The target is a bacterial HicB-like antitoxin domain-containing protein.

Target sequence: MSSLQTTLFNYTVIFEPELDGGYHVFCPMLQGCHSQGDSFEEALANITEAMELYLDSLLADEEPIPE

Starting antibody Fv, with each chain numbered sequentially: VH: QVQLQQSGPRLVRPSQTLSLTCAISGDSITSGSAYWSWIRQSPSRGLEWLGRTLVSYDVYNDYAVSVKSRITVNPDTSRNQFTLQLNSVTPEDTALYYCAREPIGTRRSEEQALEYWGQGTLVTVSS VL: QSALTQPASVSGSPGQSITISCTGTSSYIGRGHYVNWYQQHPDKAPKVLLYEVNKRPSGVSSRFSGSKSGNTASLTISGLQAEDQADYHCSSFKVPVFWVFGGGTKLTVL

All structures and binding effects here are computed predictions, not measurements.

## Variant 1

This variant changes heavy-chain asparagine 61 to glycine and light-chain glycine 32 to valine. The asparagine's backbone hydrogen-bonds to target Gln31, while light-chain Gly32 grazes target Leu53. Predicted call: reduces binding. No reliable pose emerges, though adding or removing glycine may upset either loop's shape.

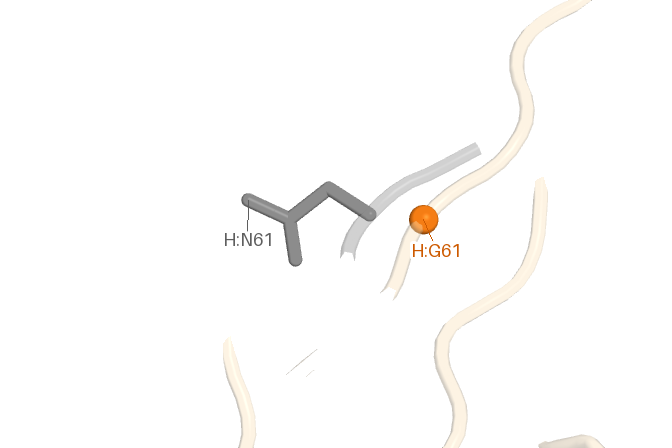
Heavy-chain asparagine 61 to glycine, with no target residue near enough to draw (close-ups show old side chains gray, new ones orange and target residues blue). Only one of the repeated predictions is pictured each time, with dashes for its possible hydrogen bonds; the discussion ignores those that don't recur across predictions.

## Variant 2

Consider heavy-chain arginine 107 to proline and glutamate 110 to alanine. The arginine brushes target Glu49, and the glutamate has no lasting contact. The pair tends to leave predicted binding alone, so the starting design remains the template. The proline rests against target Asn46 and the alanine grazes target His34 and Ala50, apparently adding little.

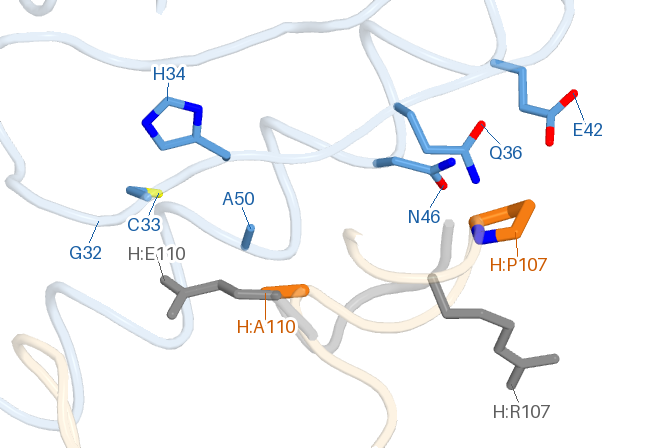
Heavy-chain arginine 107 to proline and glutamate 110 to alanine, near target His34, Asn46 and Ala50.

## Variant 3

On the matter of light-chain arginine 31 to lysine (grazing target Leu53, Asp56 and Ala60) and phenylalanine 98 to tryptophan (against target Gly32), modelled binding is essentially unaffected. The lysine brushes only target Leu53. The tryptophan covers target Gln31 and Gly32, but heavy-chain Arg52 loses its hydrogen bond to that glycine's backbone, perhaps cancelling any gain.

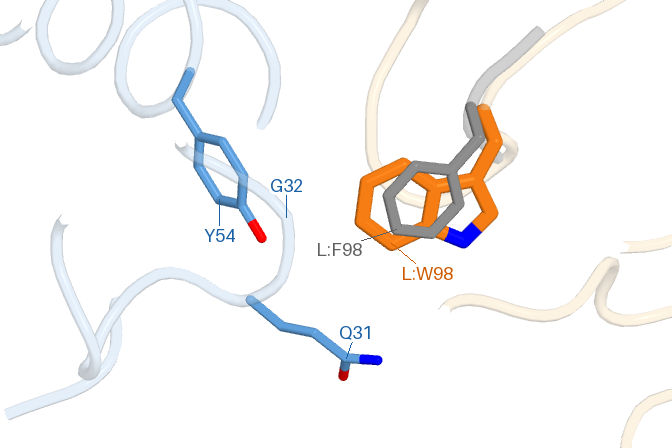
Light-chain phenylalanine 98 to tryptophan, beside target Gln31, Gly32 and Tyr54.

## Variant 4

The heavy-chain changes are tyrosine 35 to serine, tyrosine 60 to leucine, arginine 108 to glycine and glutamate 111 to histidine. Both tyrosines contact target His34, with Tyr60 also reaching target Glu16 and Phe26. The arginine salt-bridges target Glu49, and the glutamate has no steady partner.

As a result of these changes, predicted affinity holds. The serine disengages, the leucine keeps only target Phe26, and heavy-chain Tyr57 leaves target Pro17. Two new contacts may compensate: the glycine's backbone bonds to target Ala50, and the histidine meets target His34.

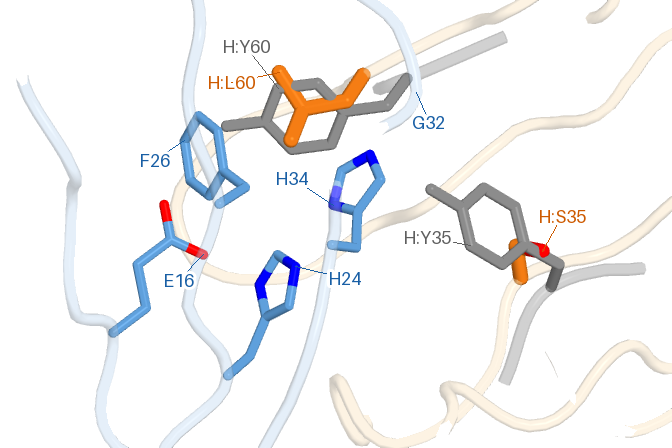
Heavy-chain tyrosine 60 to leucine and tyrosine 35 to serine, near target Glu16, Phe26 and His34.

## Variant 5

Binding is evaluated for heavy-chain serine 56 to leucine and arginine 107 to glutamine. The serine hydrogen-bonds to target Glu16, and the arginine skims target Glu49. Together the changes hurt predicted binding. The pose is uncertain, but leucine's inability to hydrogen-bond a carboxylate with its side chain is a plausible cost.

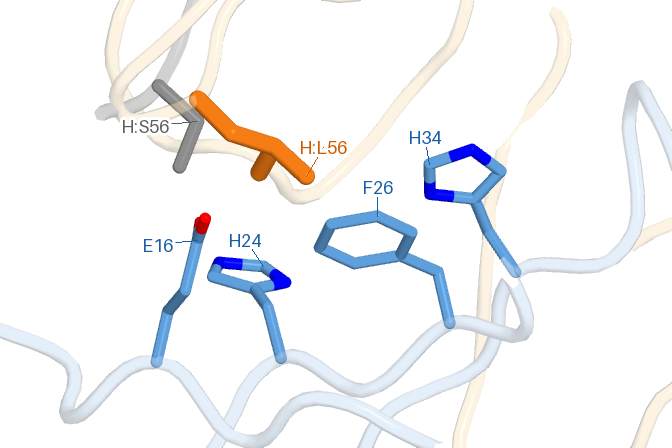
Heavy-chain serine 56 to leucine, near target Glu16 and His24.

## Variant 6

Here we look at heavy-chain isoleucine 104 to valine, arginine 107 to proline and glutamate 110 to lysine, plus light-chain tryptophan 99 to tyrosine. The isoleucine lies along target His34 to Gln36, the arginine grazes target Glu49, and the others lack steady contacts.

Predicted call: does little to binding. The valine loses target Gln36 while the proline settles on target Glu49, Ala50 and Leu53, possibly an even trade. The lysine and tyrosine stay unengaged.

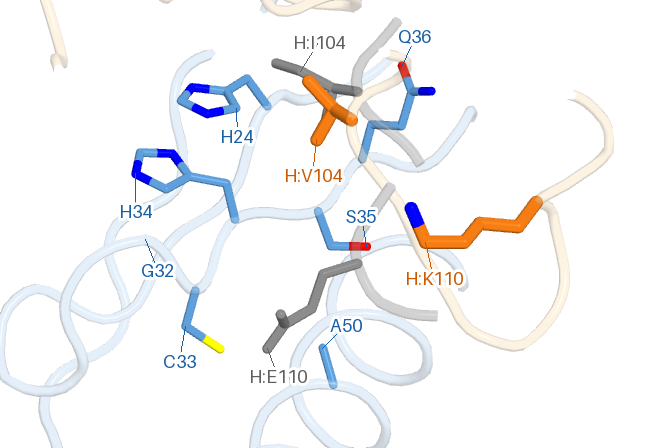
Heavy-chain isoleucine 104 to valine and glutamate 110 to lysine, near target His34, Ser35 and Gln36.

## Variant 7

Consider heavy-chain tyrosine 60 to serine, isoleucine 104 to valine and glutamate 110 to alanine, with light-chain histidine 33 to asparagine. The tyrosine contacts target Glu16, Phe26 and His34, the isoleucine the target's His34 strand, and the histidine target Leu53; the glutamate is free.

This set tends to worsen predicted binding, leaving no dependable pose. The valine and alanine each appear in neutral variants, so suspicion falls on the two lost rings.

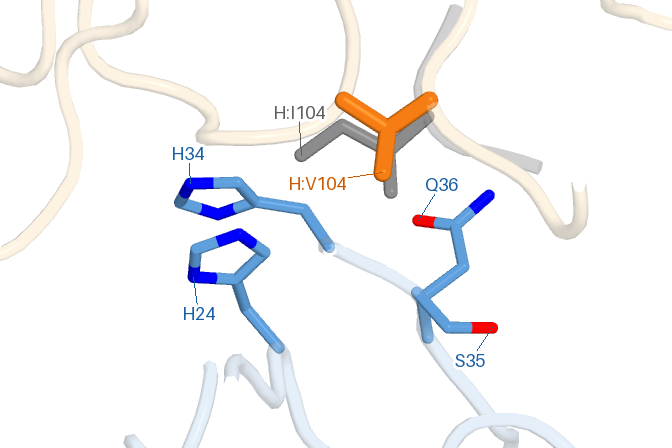
Heavy-chain isoleucine 104 to valine, beside target His34, Ser35 and Gln36.

## Variant 8

This variant combines heavy-chain serine 56 to arginine, isoleucine 104 to glutamate and serine 109 to isoleucine with light-chain lysine 94 to aspartate. Heavy-chain Ser56 bonds to target Glu16, Ile104 covers the target's His34 strand, and Ser109 is unengaged. The lysine reaches target Ser57 and Asp61.

Modelled binding suffers, and the new contacts cannot be trusted. Likely liabilities are an aspartate facing target Asp61 and a charge replacing hydrophobic packing.

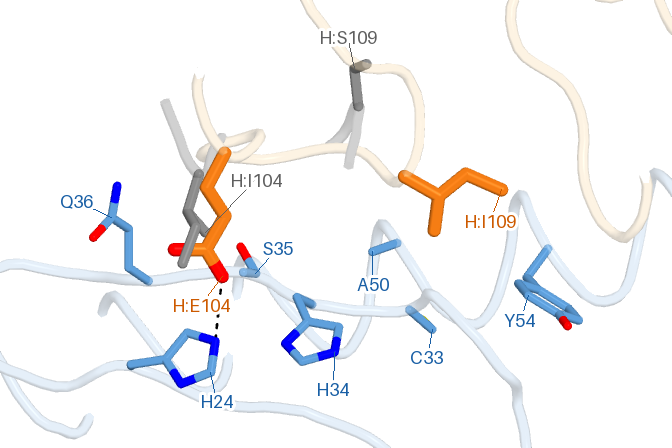
Heavy-chain isoleucine 104 to glutamate and serine 109 to isoleucine, near target His34, Gln36 and Ala50.

## Variant 9

The heavy-chain changes are glycine 32 to serine, isoleucine 104 to valine, threonine 106 to arginine and arginine 107 to proline. Only the isoleucine is firmly engaged, along target His34 to Gln36. The glycine grazes target His24, the threonine target Ser35, Gln36 and Asn46, and the arginine target Glu49.

As a result, predicted affinity increases, and this becomes the template. The new arginine salt-bridges target Asp38 and Glu42, while the serine bonds to target Glu18 and meets His24. The valine keeps the strand contacts, and the proline lies on target Asn46, Glu49 and Ala50. Valine and proline also occur in neutral variant 6, so the new polar contacts probably matter.

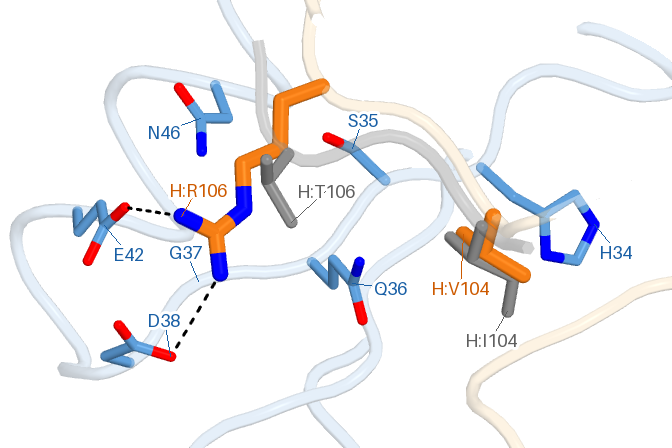
Heavy-chain isoleucine 104 to valine and threonine 106 to arginine, near target Gln36, Asp38 and Glu42.

## Variant 10

Binding is evaluated for heavy-chain serine 32 to lysine with light-chain arginine 31 to glutamate, histidine 33 to arginine and phenylalanine 98 to leucine. The serine contacts target Glu18 and His24, the old arginine skims target Asp56 and Ala60, the histidine is now free, and the phenylalanine touches target Gly32.

The combination hurts predicted binding. The lysine keeps only target His24, the glutamate and leucine disengage, and the new arginine merely brushes the target helix. Heavy-chain Arg52 also loses its bond to target Gly32, so several losses probably add up.

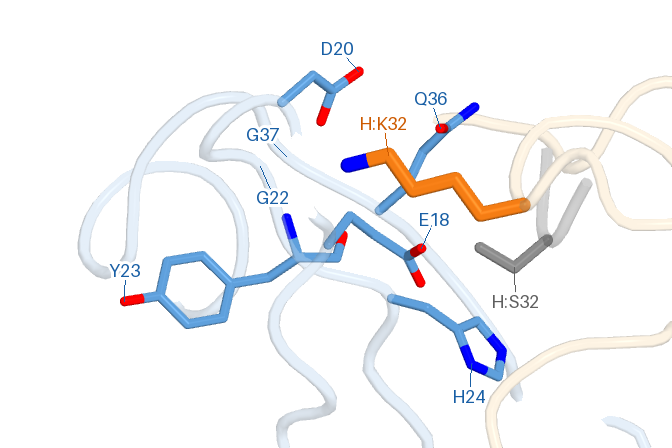
Heavy-chain serine 32 to lysine, near target Glu18 and His24.

## Variant 11

Here we look at heavy-chain serine 56 to glutamine, valine 104 to tyrosine, arginine 106 to tyrosine and glutamate 111 to glutamine. The serine bonds to target Glu16 and His24, the valine follows the target's His34 strand, the arginine pairs with target Asp38 and Glu42, and the glutamate is free.

Predicted call: reduces binding. Both tyrosines find packing, but the salt bridges and the serine's hydrogen bonds vanish, as does heavy-chain Gly105's bond to target Ser35. Bulk seems a poor substitute for these polar contacts.

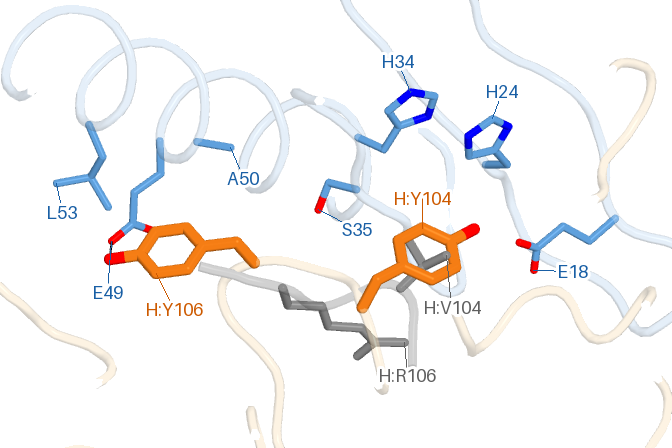
Heavy-chain arginine 106 to tyrosine and valine 104 to tyrosine, near target His24, His34 and Leu53.

## Variant 12

Consider heavy-chain tyrosine 60 to serine and proline 107 to arginine. The tyrosine bonds to target Glu16 amid target His24, Phe26 and His34; the proline covers target Asn46, Glu49 and Ala50.

The pair tends to worsen predicted binding. The serine only grazes target His34, the arginine keeps just target Asn46, and heavy-chain Leu54, Ser56 and Tyr57 shed contacts despite gains elsewhere. The ring may help seat their loop.

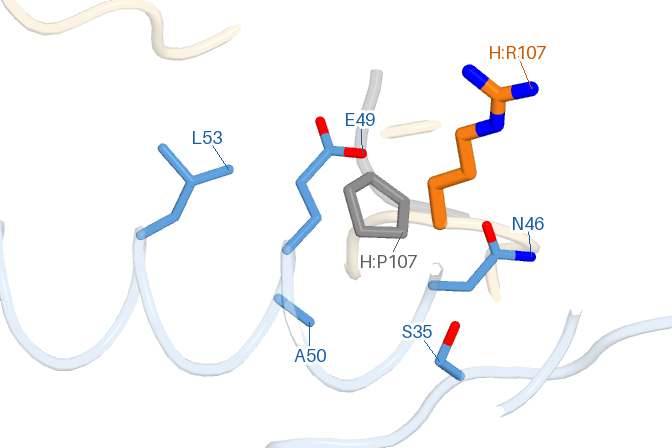
Heavy-chain proline 107 to arginine, near target Asn46, Glu49 and Ala50.

## Variant 13

Heavy-chain serine 32 to glycine and arginine 106 to threonine restore two starting residues. The serine bonds to target Glu18, and the arginine bridges target Asp38 and Glu42. On this pair, modelled binding suffers. The glycine skims target Glu18 and the threonine keeps only target Gln36, which supports the value of those polar contacts without separating them.

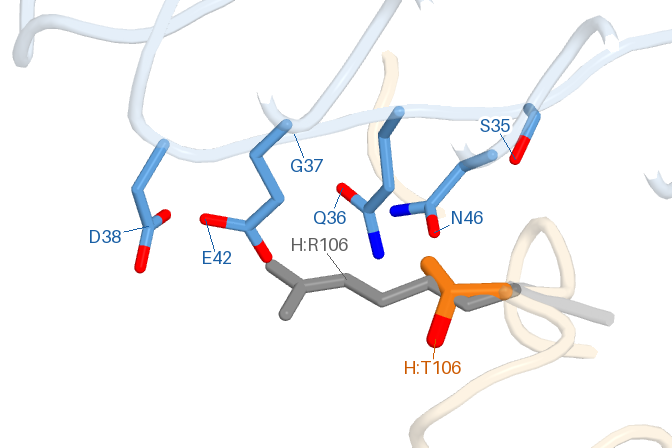
Heavy-chain arginine 106 to threonine, near target Gln36, Asp38 and Glu42.

## Variant 14

The changes are heavy-chain serine 33 to histidine and arginine 106 to histidine. The serine brushes target Gln36, while the arginine pairs with target Asp38 and Glu42. As a result of both, predicted affinity holds, and the template stays. Heavy-chain His106 hydrogen-bonds to target Asn46, and heavy-chain His33 to target Glu18 and Gln36, plausibly offsetting the lost salt bridges.

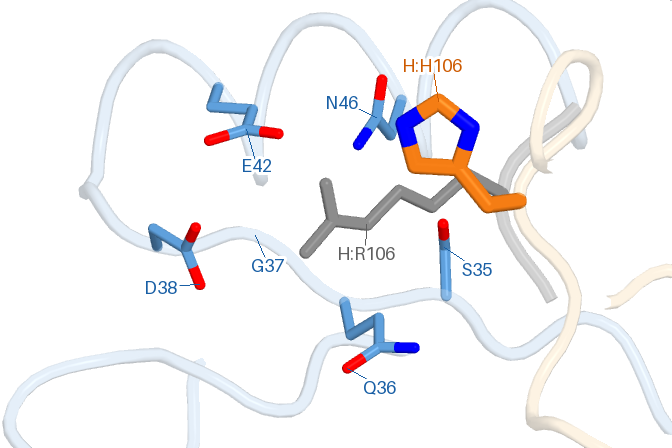
Heavy-chain arginine 106 to histidine, near target Asp38, Glu42 and Asn46.

## Variant 15

Binding is evaluated for heavy-chain leucine 54 to serine and tyrosine 57 to arginine, with light-chain lysine 94 to leucine and valine 95 to isoleucine. In order, the old residues contact target His24 and His34; Glu16 and Pro17; Asp61; and Tyr54 and Ser57.

The set hurts predicted binding badly, and no credible pose remains. Giving up hydrophobic packing and a salt bridge together is probably too costly.

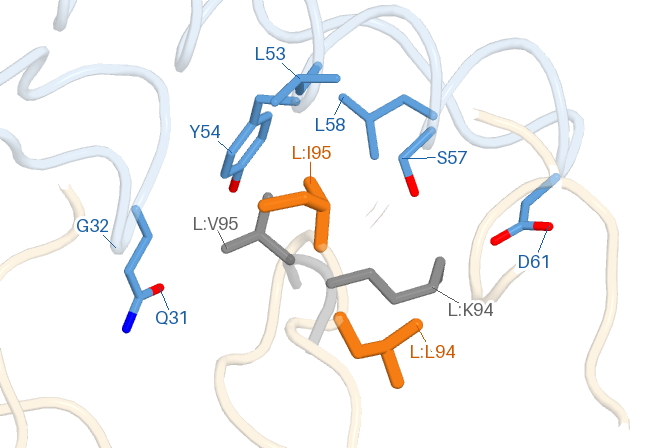
Light-chain valine 95 to isoleucine and lysine 94 to leucine, near target Tyr54, Ser57 and Asp61.

## Variant 16

Here we look at heavy-chain glycine 105 to phenylalanine and light-chain valine 95 to serine. The glycine's backbone bonds to target Ser35, while the valine touches target Tyr54 and bonds through its backbone to target Ser57.

Predicted call: greatly enhances binding, making this the template. The phenylalanine keeps the backbone bond and lays its ring on target Ala50 and Leu53. The serine retains only target Tyr54, and light-chain Val97 replaces Phe98 against target Gly32. Burying the hydrophobic helix patch is the likeliest explanation, although neither change is tested alone.

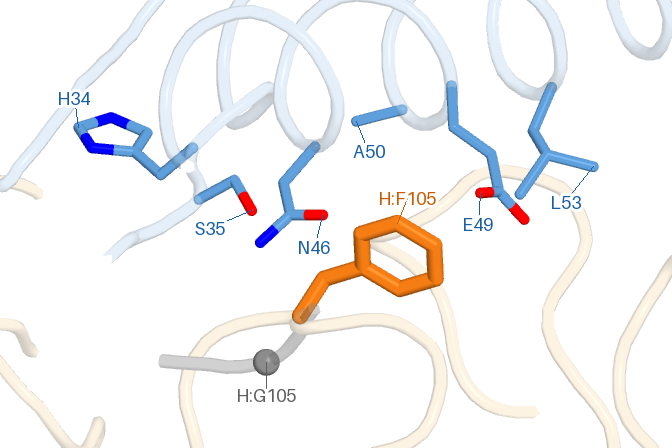
Heavy-chain glycine 105 to phenylalanine, near target Ser35, Ala50 and Leu53.

## Variant 17

Consider heavy-chain leucine 54 to phenylalanine, against target His24 and His34, and light-chain phenylalanine 93 to leucine, which starts without steady contact. The pair tends to worsen predicted binding. The new ring keeps both histidines, the new leucine grazes target Leu53, and light-chain Pro96 gains target Cys33, so the contacts do not explain the drop.

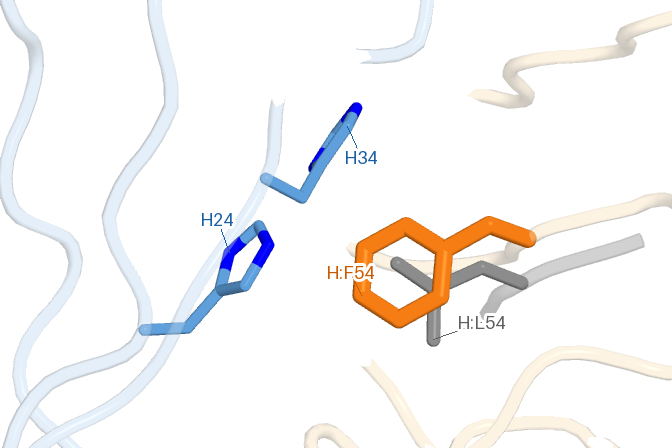
Heavy-chain leucine 54 to phenylalanine, beside target His24 and His34.

## What the predictions favor

The best design is variant 16, predicted to bind far better than the start, with a confidently modelled interface. It carries heavy-chain Ser32, Val104, Arg106 and Pro107 from variant 9, plus heavy-chain Phe105 and light-chain Ser95.

Final sequence: VH: QVQLQQSGPRLVRPSQTLSLTCAISGDSITSSSAYWSWIRQSPSRGLEWLGRTLVSYDVYNDYAVSVKSRITVNPDTSRNQFTLQLNSVTPEDTALYYCAREPVFRPRSEEQALEYWGQGTLVTVSS VL: QSALTQPASVSGSPGQSITISCTGTSSYIGRGHYVNWYQQHPDKAPKVLLYEVNKRPSGVSSRFSGSKSGNTASLTISGLQAEDQADYHCSSFKSPVFWVFGGGTKLTVL

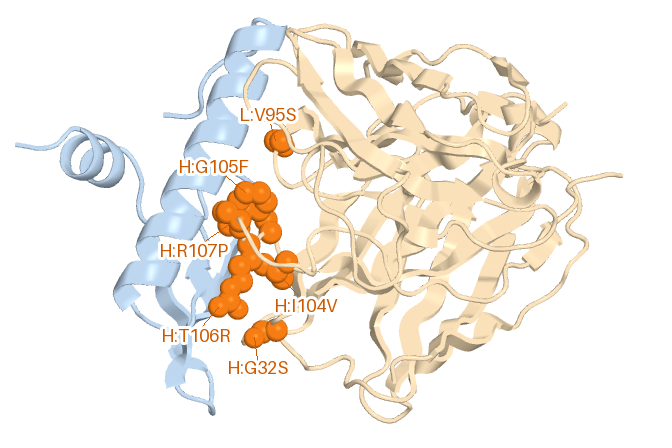
The final complex, with the target pale blue, the binder pale orange and side chains that differ from the start as orange spheres.

The predictions favor a third heavy-chain loop that spans the target's strand and helix. That means a branched aliphatic residue at 104 against target His34, an aromatic at 105 over target Ala50 and Leu53, and a compact proline at 107. Heavy-chain 106 suits arginine facing target Asp38 and Glu42, though histidine serves alongside heavy-chain His33.

Around that core, they favor small hydroxyl side chains at heavy-chain 32 and 56 for target Glu18 and Glu16. Heavy-chain Leu54, Tyr57 and Tyr60 supply packing on the target's strands, and light-chain Lys94 supplies positive charge for target Asp61 and Glu63.

Changes to avoid include bulk at heavy-chain 56, serine at 60, serine or phenylalanine at 54, glutamate or tyrosine at 104, and loss of light-chain Lys94. Each appears only in combinations predicted to bind worse, so its individual cost remains an inference.